The target was an Hcp1 family effector from Betaproteobacteria, one of the proteins known for forming the inner tube of the type VI secretion system. The site lay across a few strands, a short stretch of helix and the nearby loops, including the target's C-terminal tail. A 71-residue minibinder faced it with two helices.

Target sequence: MSLSDMFLKIEGTKQGPIKGDSTVAGHLDEIEVIGWNWGMDVSAASFGGGSARTTMKEMVVRKRVDRSSTGLMSALRNNEPLKAVTLSVRKAGGTAAVDYLKIKMEKARLMSHRIASVGDELPEIHEELHIAFFKVCVEYQVQTAAGGSGGASTFETEITPG

Starting binder: GFNAKELEELIEVHKWFLIYVKPLARKHARLARAGDKEGAAKARHYRGHAARDRVSIRDLKRELREVRAAQ

The predicted pose of the binder on its target:
């Protein structure tokens, strides 16, 4: 088992925690993440349409199949609101690994779940999640030259769909 | 069970997602008419979300009335 540097914690309003396979201290039972992307842009054709405005894209997360997979399928099928979805990114390896980036999404829902085999001779099973949300808080932990925390830099917004 | 405030919040989130998915269903229906081979399936996907949101709102509103009547 290799240790992951990125984690996703999902709290469903009906299922409670949708647990993954992480054994990493501080991220026990979270979903191990192998890739992700997210962004915001200015668009005239986003939530509800209208004039040009800032819009949030869906968070896209790539992960390996794990024990969360069936609960995620259920959440998608049932339109289960997600109380919180938190992406955590820590510095690679080492005895003092710390989370330097956290993206907490609220008023969220899983919009898509795709699953596929990846690779030629020894394929892995990968999944891709698309998560929509209306509230986000991004937290970056400022690093000092000595390697400690210099405080947090935050961005927070809530964008209604209309 | 959920209390009245929690039910109101859940109903609001479902209403927000209903507003979110309806334009997406229309967009992909338009793309299907313009020749996009995936458009029809995506339109059905988002219409399915909308239908389930409407059912959830109806059921949650019923539950909210029951909770308020018990107070």
């Amino acid at each position: 088992m290799s240790l992951s540097d990125m984690f996703l914690k999902i709290e469903g309003t009906k299922q409670g925690p949708i647990k993954g396979d992480s054994t990493v201290a501080g991220h026990l039972d979270e979903i191990e993440v192998i890739g992700w992307n997210w962004g915001m842009d200015v668009s005239a054709a986003s939530f509800g349409g209208g004039s040009a405005r800032t819009t949030m894209k869906e968070m896209v997360v790539r992960k390996r199949v794990d024990r969360s997979s069936t609960g995620l399928m259920s959440a998608l099928r049932n339109n289960e609101p997600l109380k919180a979805v938190t992406l955590s990114v820590r510095k690679a390896g080492g005895t003092a690994a710390v989370d330097y980036l956290k993206i907490k999404m609220e008023k969220a829902r899983l919009m898509s779940h795709r699953i596929a085999s990846v690779g030629d001779e020894l394929p892995e099973i990968h999944e891709e999640l698309h998560i929509a949300f209306f509230k986000v808080c991004v937290e970056y932990q400022v690093q000092t030259a000595a390697g400690g925390s210099g405080g947090a830099s935050t961005f927070e917004t809530e964008i209604t769909p209309g | 069970g959920f209390n009245a405030k929690e039910l109101e919040e859940l109903i609001e989130v479902h209403k927000w997602f209903l507003i979110y998915v309806k334009p997406l269903a229309r967009k992909h229906a338009r793309l299907a008419r313009a020749g996009d081979k995936e458009g029809a399936a995506k339109a059905r996907h988002y219409r399915g979300h909308a239908a389930r949101d409407r059912v959830s709102i109806r059921d949650l509103k019923r539950e909210l009335r029951e909770v308020r009547a018990a107070q």

All structures and binding outcomes here were computed, not measured. Each mutant was made from the best design so far, the incumbent, and compared with it. Changes always refer to binder residues.

## Val13→Leu

Following Val13→Leu, the complex showed improved predicted binding. On the binder's first helix, valine had rested against the target's Pro81 and Lys107. Leucine kept both and also reached target Phe134, so its extra carbon probably completed a hydrophobic contact. This mutant became the incumbent.

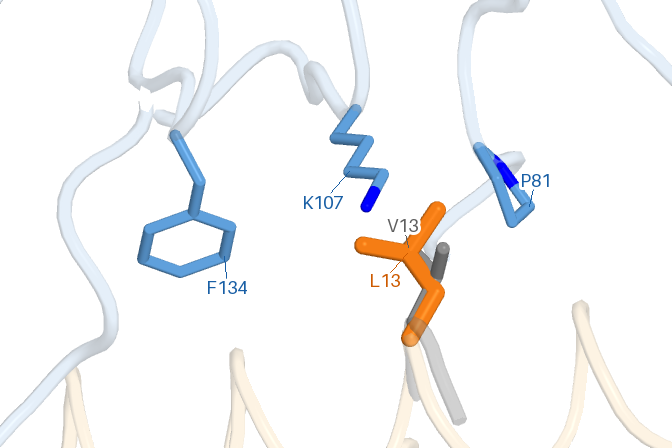
Val13→Leu, with the old side chain in gray, the new one in orange, and target Pro81, Lys107 and Phe134 in blue. Throughout, dashed lines are the polar contacts of just the one model drawn; some don't hold up in repeat predictions, and the text doesn't count them.

## His49→Leu and Asp53→Tyr

For the mutant with His49→Leu and Asp53→Tyr, the computed result was a large loss relative to the incumbent. On the second helix, His49 had hydrogen-bonded to the target's Asn79 and Met111 backbone, while Asp53 had bonded to Asn79 and formed a salt bridge with target Arg109. The mutant could not be placed reliably on the target. Losing that polar network was a plausible cause, though neither change could be singled out.

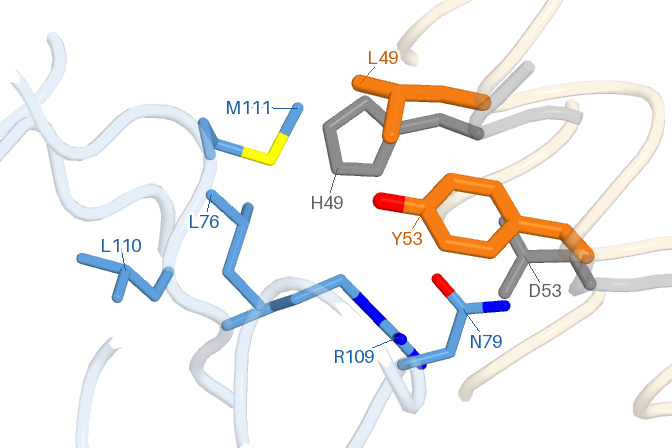
His49→Leu and Asp53→Tyr, with target Asn79, Arg109 and Met111.

## Leu13→Ile and Asp53→Val

Leu13→Ile with Asp53→Val gave a much worse predicted binder. Isoleucine held target Pro81 but lost Lys107 and Phe134. Valine, unable to replace aspartate's hydrogen bond or salt bridge, only grazed target Asn79 and Arg109. Either loss, or both, could have been responsible.

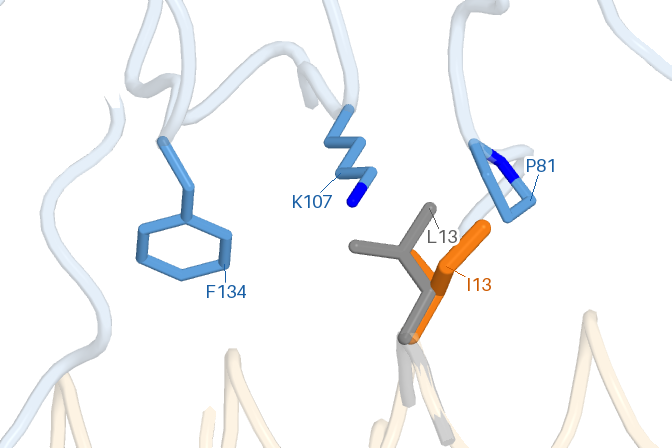
Leu13→Ile, with target Pro81, Lys107 and Phe134.

## Phe17→Asp

After Phe17→Asp, modelled binding was severely impaired. This first-helix ring had covered the target's Lys107, Ala108, Arg109, Ala132 and Phe134, and no dependable binding arrangement emerged without it. A small, charged side chain was probably a poor substitute on a patch offering so much nonpolar surface.

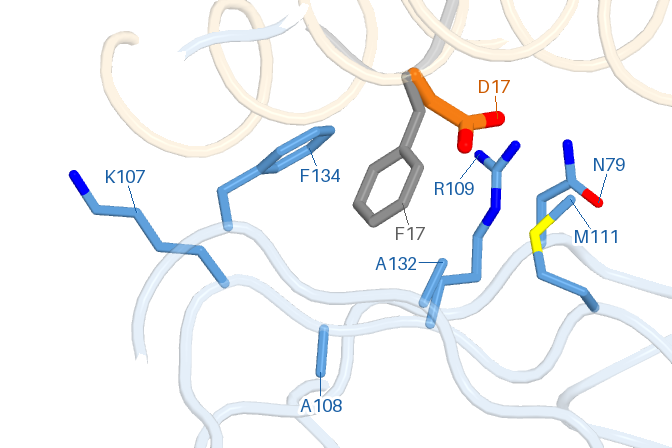
Phe17→Asp, laid onto the earlier design's pose, with target Lys107, Ala108, Arg109, Ala132 and Phe134.

## Ile19→Phe and Pro23→Asn

For the Ile19→Phe and Pro23→Asn mutant, the prediction was a gain over the incumbent. Phe19 leaned on target Pro161 as isoleucine had, and position 23 made no lasting target contact before or after. Elsewhere, binder Tyr46 gained a hydrogen bond to target Glu58, and binder Arg52 one to the backbone of target Leu76, while binder His45 and His49 gave up some of theirs.

An aromatic ring can stack well on proline, and removing a proline may have relaxed the first helix, but the two effects were not separated. Both changes were carried forward.

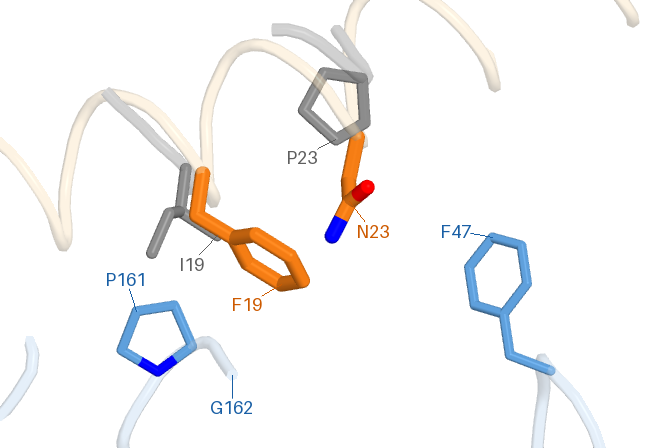
Ile19→Phe and Pro23→Asn, with target Phe47, Pro161 and Gly162.

## Leu13→Gln

Leu13→Gln made a far worse binder in the prediction. Glutamine lost target Phe134 and only brushed Pro81 and Lys107, and the recently gained hydrogen bonds of binder Tyr46 and Arg52 disappeared. Its polar amide presumably fitted badly where leucine had buried hydrocarbon.

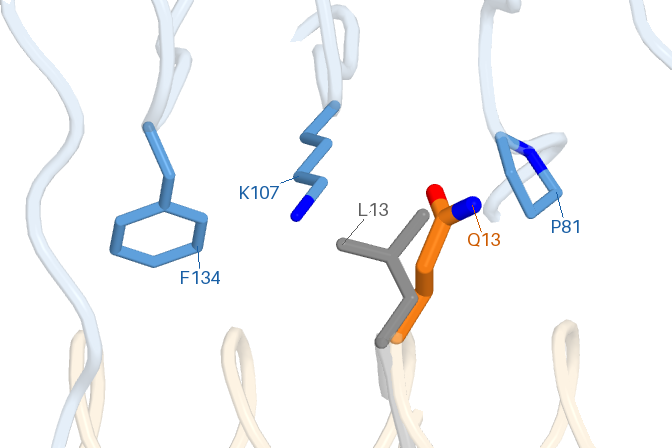
Leu13→Gln, with target Pro81, Lys107 and Phe134.

## Val21→Asn

Following Val21→Asn, computed binding improved. Both side chains, on the first helix, only skimmed the target's Arg109 and Met111, and binder Arg52 stopped resting against target Asn79. The contacts did not explain the gain. Asn21 joined the incumbent.

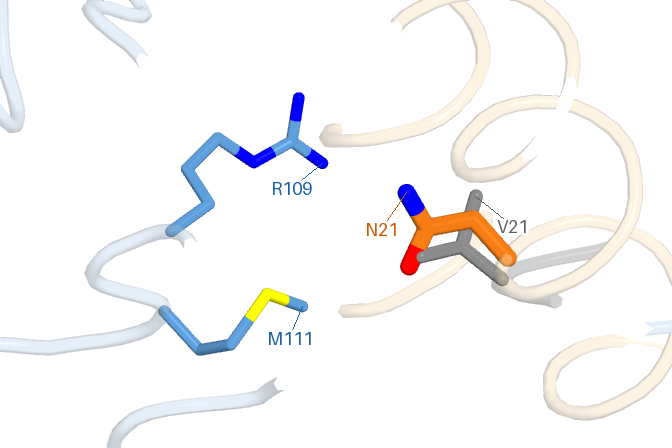
Val21→Asn, with target Arg109 and Met111.

## His45→Phe and His49→Arg

With His45→Phe and His49→Arg, predicted binding fell far below the incumbent's. Position 45 stayed at the fringe of the interface. Arg49 traded histidine's hold on target Met111 for a hydrogen bond to the Leu110 backbone, and brought its positive charge near target Arg109. Binder Tyr46 also lost target Glu58 and Met111. Charge repulsion may have contributed, although the pairing left the blame uncertain.

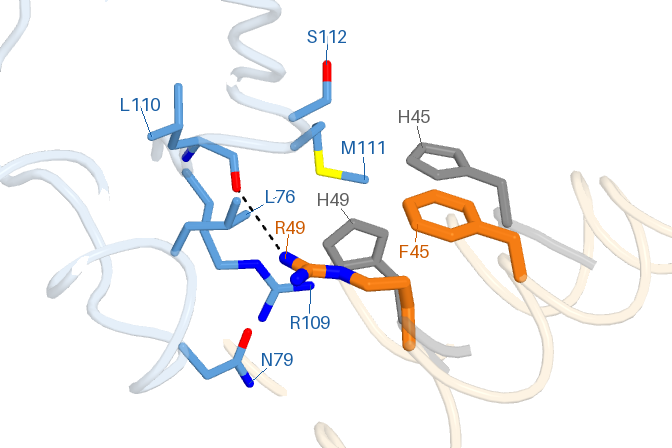
His45→Phe and His49→Arg, with target Arg109, Leu110, Met111 and Ser112.

## Leu13→Trp

Leu13→Trp gave a worse modelled binder. Tryptophan kept the target's Pro81 and Lys107 and added its Thr13 and Leu82, but lost Phe134. Binder Leu10 shifted from target Thr13 to Pro81. The bulky ring was hydrophobic, yet apparently had a less suitable shape than leucine.

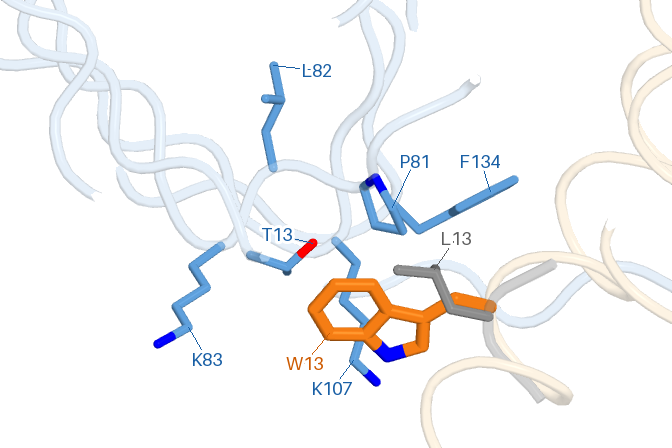
Leu13→Trp, with target Thr13, Pro81, Leu82, Lys107 and Phe134.

## Trp16→Asp

After Trp16→Asp, predicted binding was essentially unchanged. From the first helix, tryptophan had spanned the target's Phe134, Glu158, Thr160 and Pro161. Aspartate retained Phe134 and Pro161, and binder Tyr20 gained contact with Pro161 too. Either the large ring contributed little or its neighbors compensated. The incumbent kept Trp16.

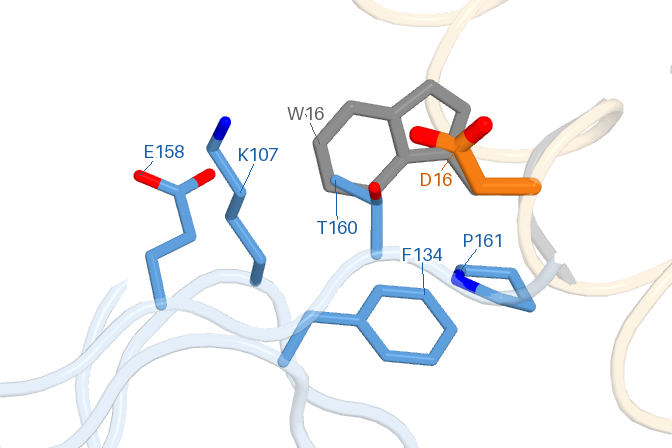
Trp16→Asp, with target Phe134, Glu158, Thr160 and Pro161.

## Leu13→Glu

For Leu13→Glu, the computed result was a loss against the incumbent. Glutamate lay against target Lys107 without forming a salt bridge, and let go of Pro81 and Phe134. This again suggested a need for nonpolar packing, though the contacts left it unclear why glutamate cost less than glutamine had.

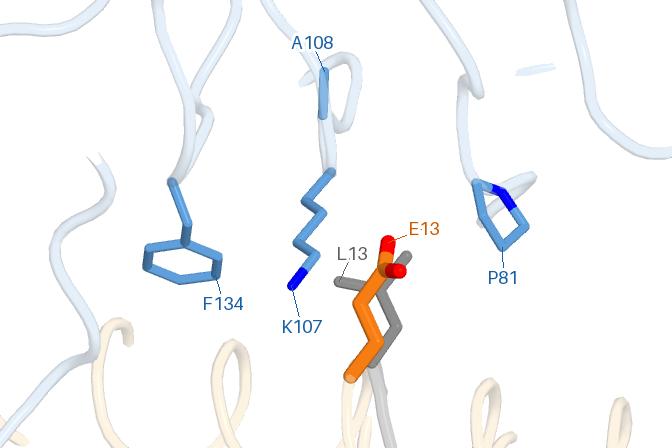
Leu13→Glu, with target Pro81, Lys107, Ala108 and Phe134.

## Trp16→Met and His49→Trp

Trp16→Met with His49→Trp produced a weaker predicted binder. Methionine kept target Phe134 and Pro161, as aspartate had. Trp49 preserved the hydrogen bond to the target's Met111 backbone and spread onto Leu76, Asn79 and Arg109. The earlier tolerance at position 16 made bulk at 49 the likelier cause, but this mutant did not isolate it.

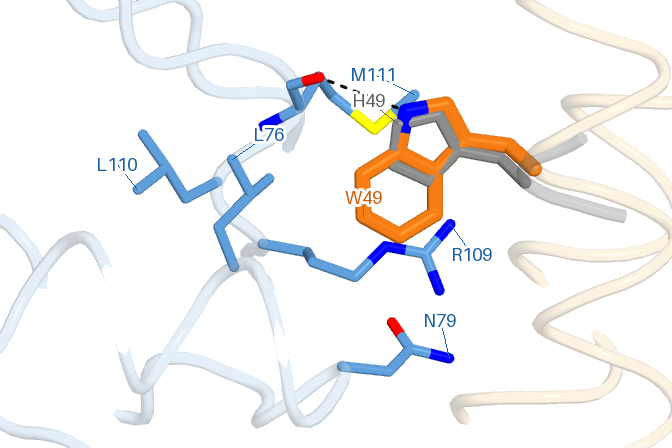
His49→Trp, with target Leu76, Asn79, Arg109 and Met111.

## Leu13→Val and His49→Tyr

Following Leu13→Val and His49→Tyr, the complex showed greatly impaired binding in the model. The shorter valine reached only target Pro81. Tyrosine sat against target Leu76 and Met111 without histidine's hydrogen bond, and binder Tyr46 lost its bond to target Glu58. Valine had already ranked below leucine, so both changes may have hurt.

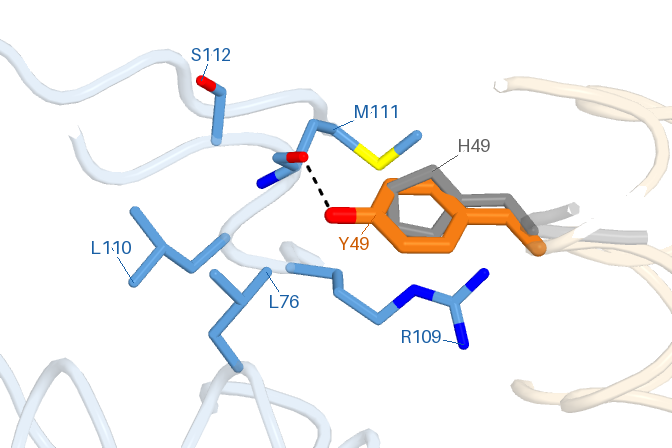
His49→Tyr, with target Leu76, Arg109 and Met111.

## Asp53→Gly

For Asp53→Gly, the prediction was a loss relative to the incumbent. With no side chain, glycine gave up the hydrogen bond to target Asn79 and the salt bridge to Arg109. Binder His49 picked up a hydrogen bond to that arginine, apparently too little to compensate. Glycine may also have loosened the helix.

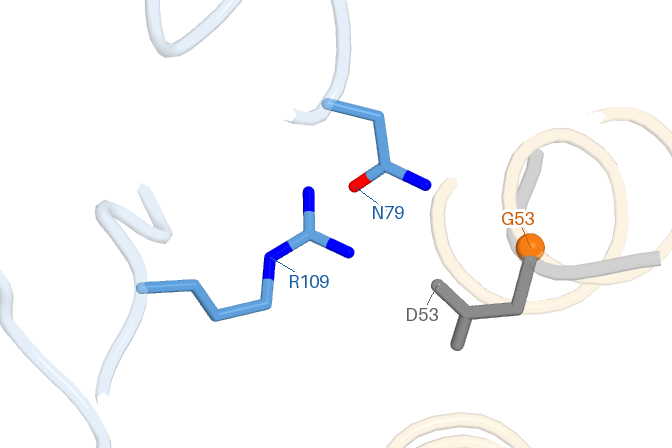
Asp53→Gly, with target Asn79 and Arg109.

## His49→Tyr

His49→Tyr alone made a much worse predicted binder. Tyrosine still lay against target Met111, bonded to its backbone and additionally touched Leu76, so the contacts did not account for the drop. Histidine's smaller ring may simply have fitted better.

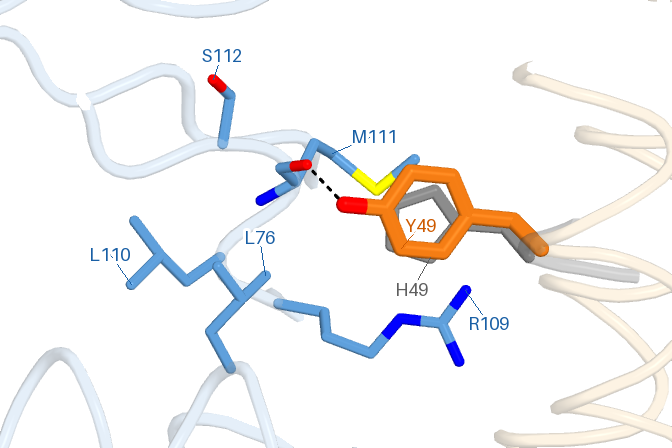
His49→Tyr, with target Leu76, Arg109, Leu110, Met111 and Ser112.

## Phe19→Tyr

After Phe19→Tyr, computed binding stayed about the same. Both rings rested on Pro161 and Gly162 at the target's C-terminus, and the added hydroxyl found no hydrogen-bond partner on the target. The incumbent retained Phe19.

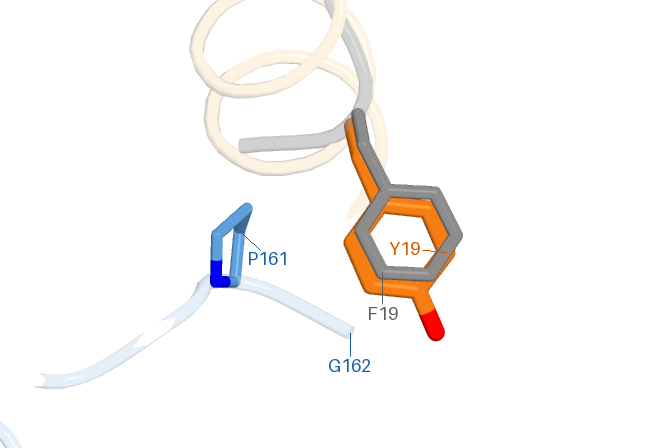
Phe19→Tyr, with target Pro161 and Gly162.

## Asn21→Trp and His49→Leu

For the mutant with Asn21→Trp and His49→Leu, the modelled result was a large loss against the incumbent. Both new side chains pressed against target Met111, but leucine could not supply histidine's bond to its backbone. Along the first helix, binder Leu13, Phe17 and Tyr20 lost their respective contacts with target Phe134, Ala132 and Glu58. The pair seemed to unsettle the wider interface, and neither change was kept.

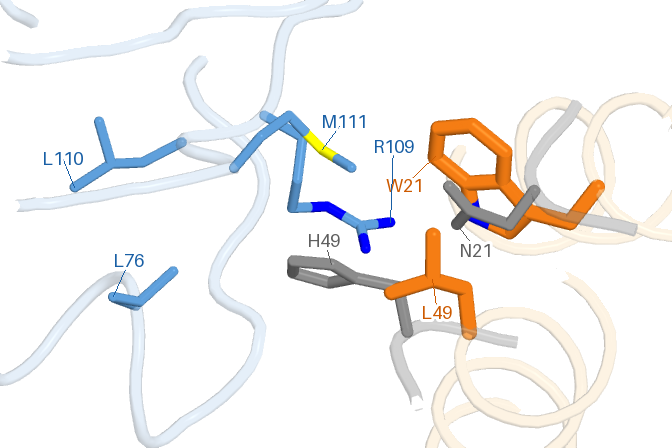
Asn21→Trp and His49→Leu, with target Leu76, Arg109, Leu110 and Met111.

## What this target wants

The best design was the incumbent established by Val21→Asn, which also carried Val13→Leu, Ile19→Phe and Pro23→Asn. It was predicted to bind far better than the start, with a confidently modelled interface.

Final binder: GFNAKELEELIELHKWFLFYNKNLARKHARLARAGDKEGAAKARHYRGHAARDRVSIRDLKRELREVRAAQ

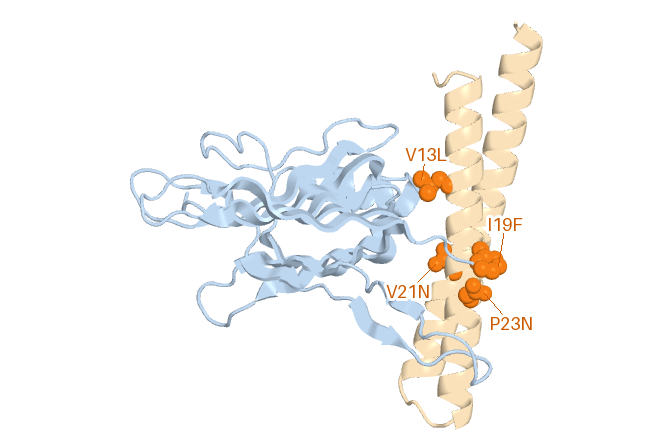
The whole final complex, with the target in pale blue, the binder in pale orange and the side chains that differ from the start as orange spheres.

On the binder's first helix, the predictions favored well-fitted hydrophobic groups: leucine at 13, bridging target Pro81, Lys107 and Phe134, and phenylalanine at 17, lying across the strands. Position 19 accepted either phenylalanine or tyrosine against the target's tail, and 16 tolerated even aspartate. Asparagine was preferred to valine at 21, while Asn23 was tested only alongside Phe19.

On the second helix, they favored polar partners: histidine at 49 for the target's Met111 backbone, and aspartate at 53 for its Asn79 and Arg109. Binder Tyr20 and Tyr46 also bonded to target Glu58, and binder Arg52 to the backbone of target Leu76 and Arg77, but these positions were never varied.

The predictions argued against short, polar or oversized residues at binder position 13, aspartate at 17, and removing the carboxylate at 53. They also favored leaving His49 alone, since every mutant that replaced it fared worse, although only tyrosine was tested by itself.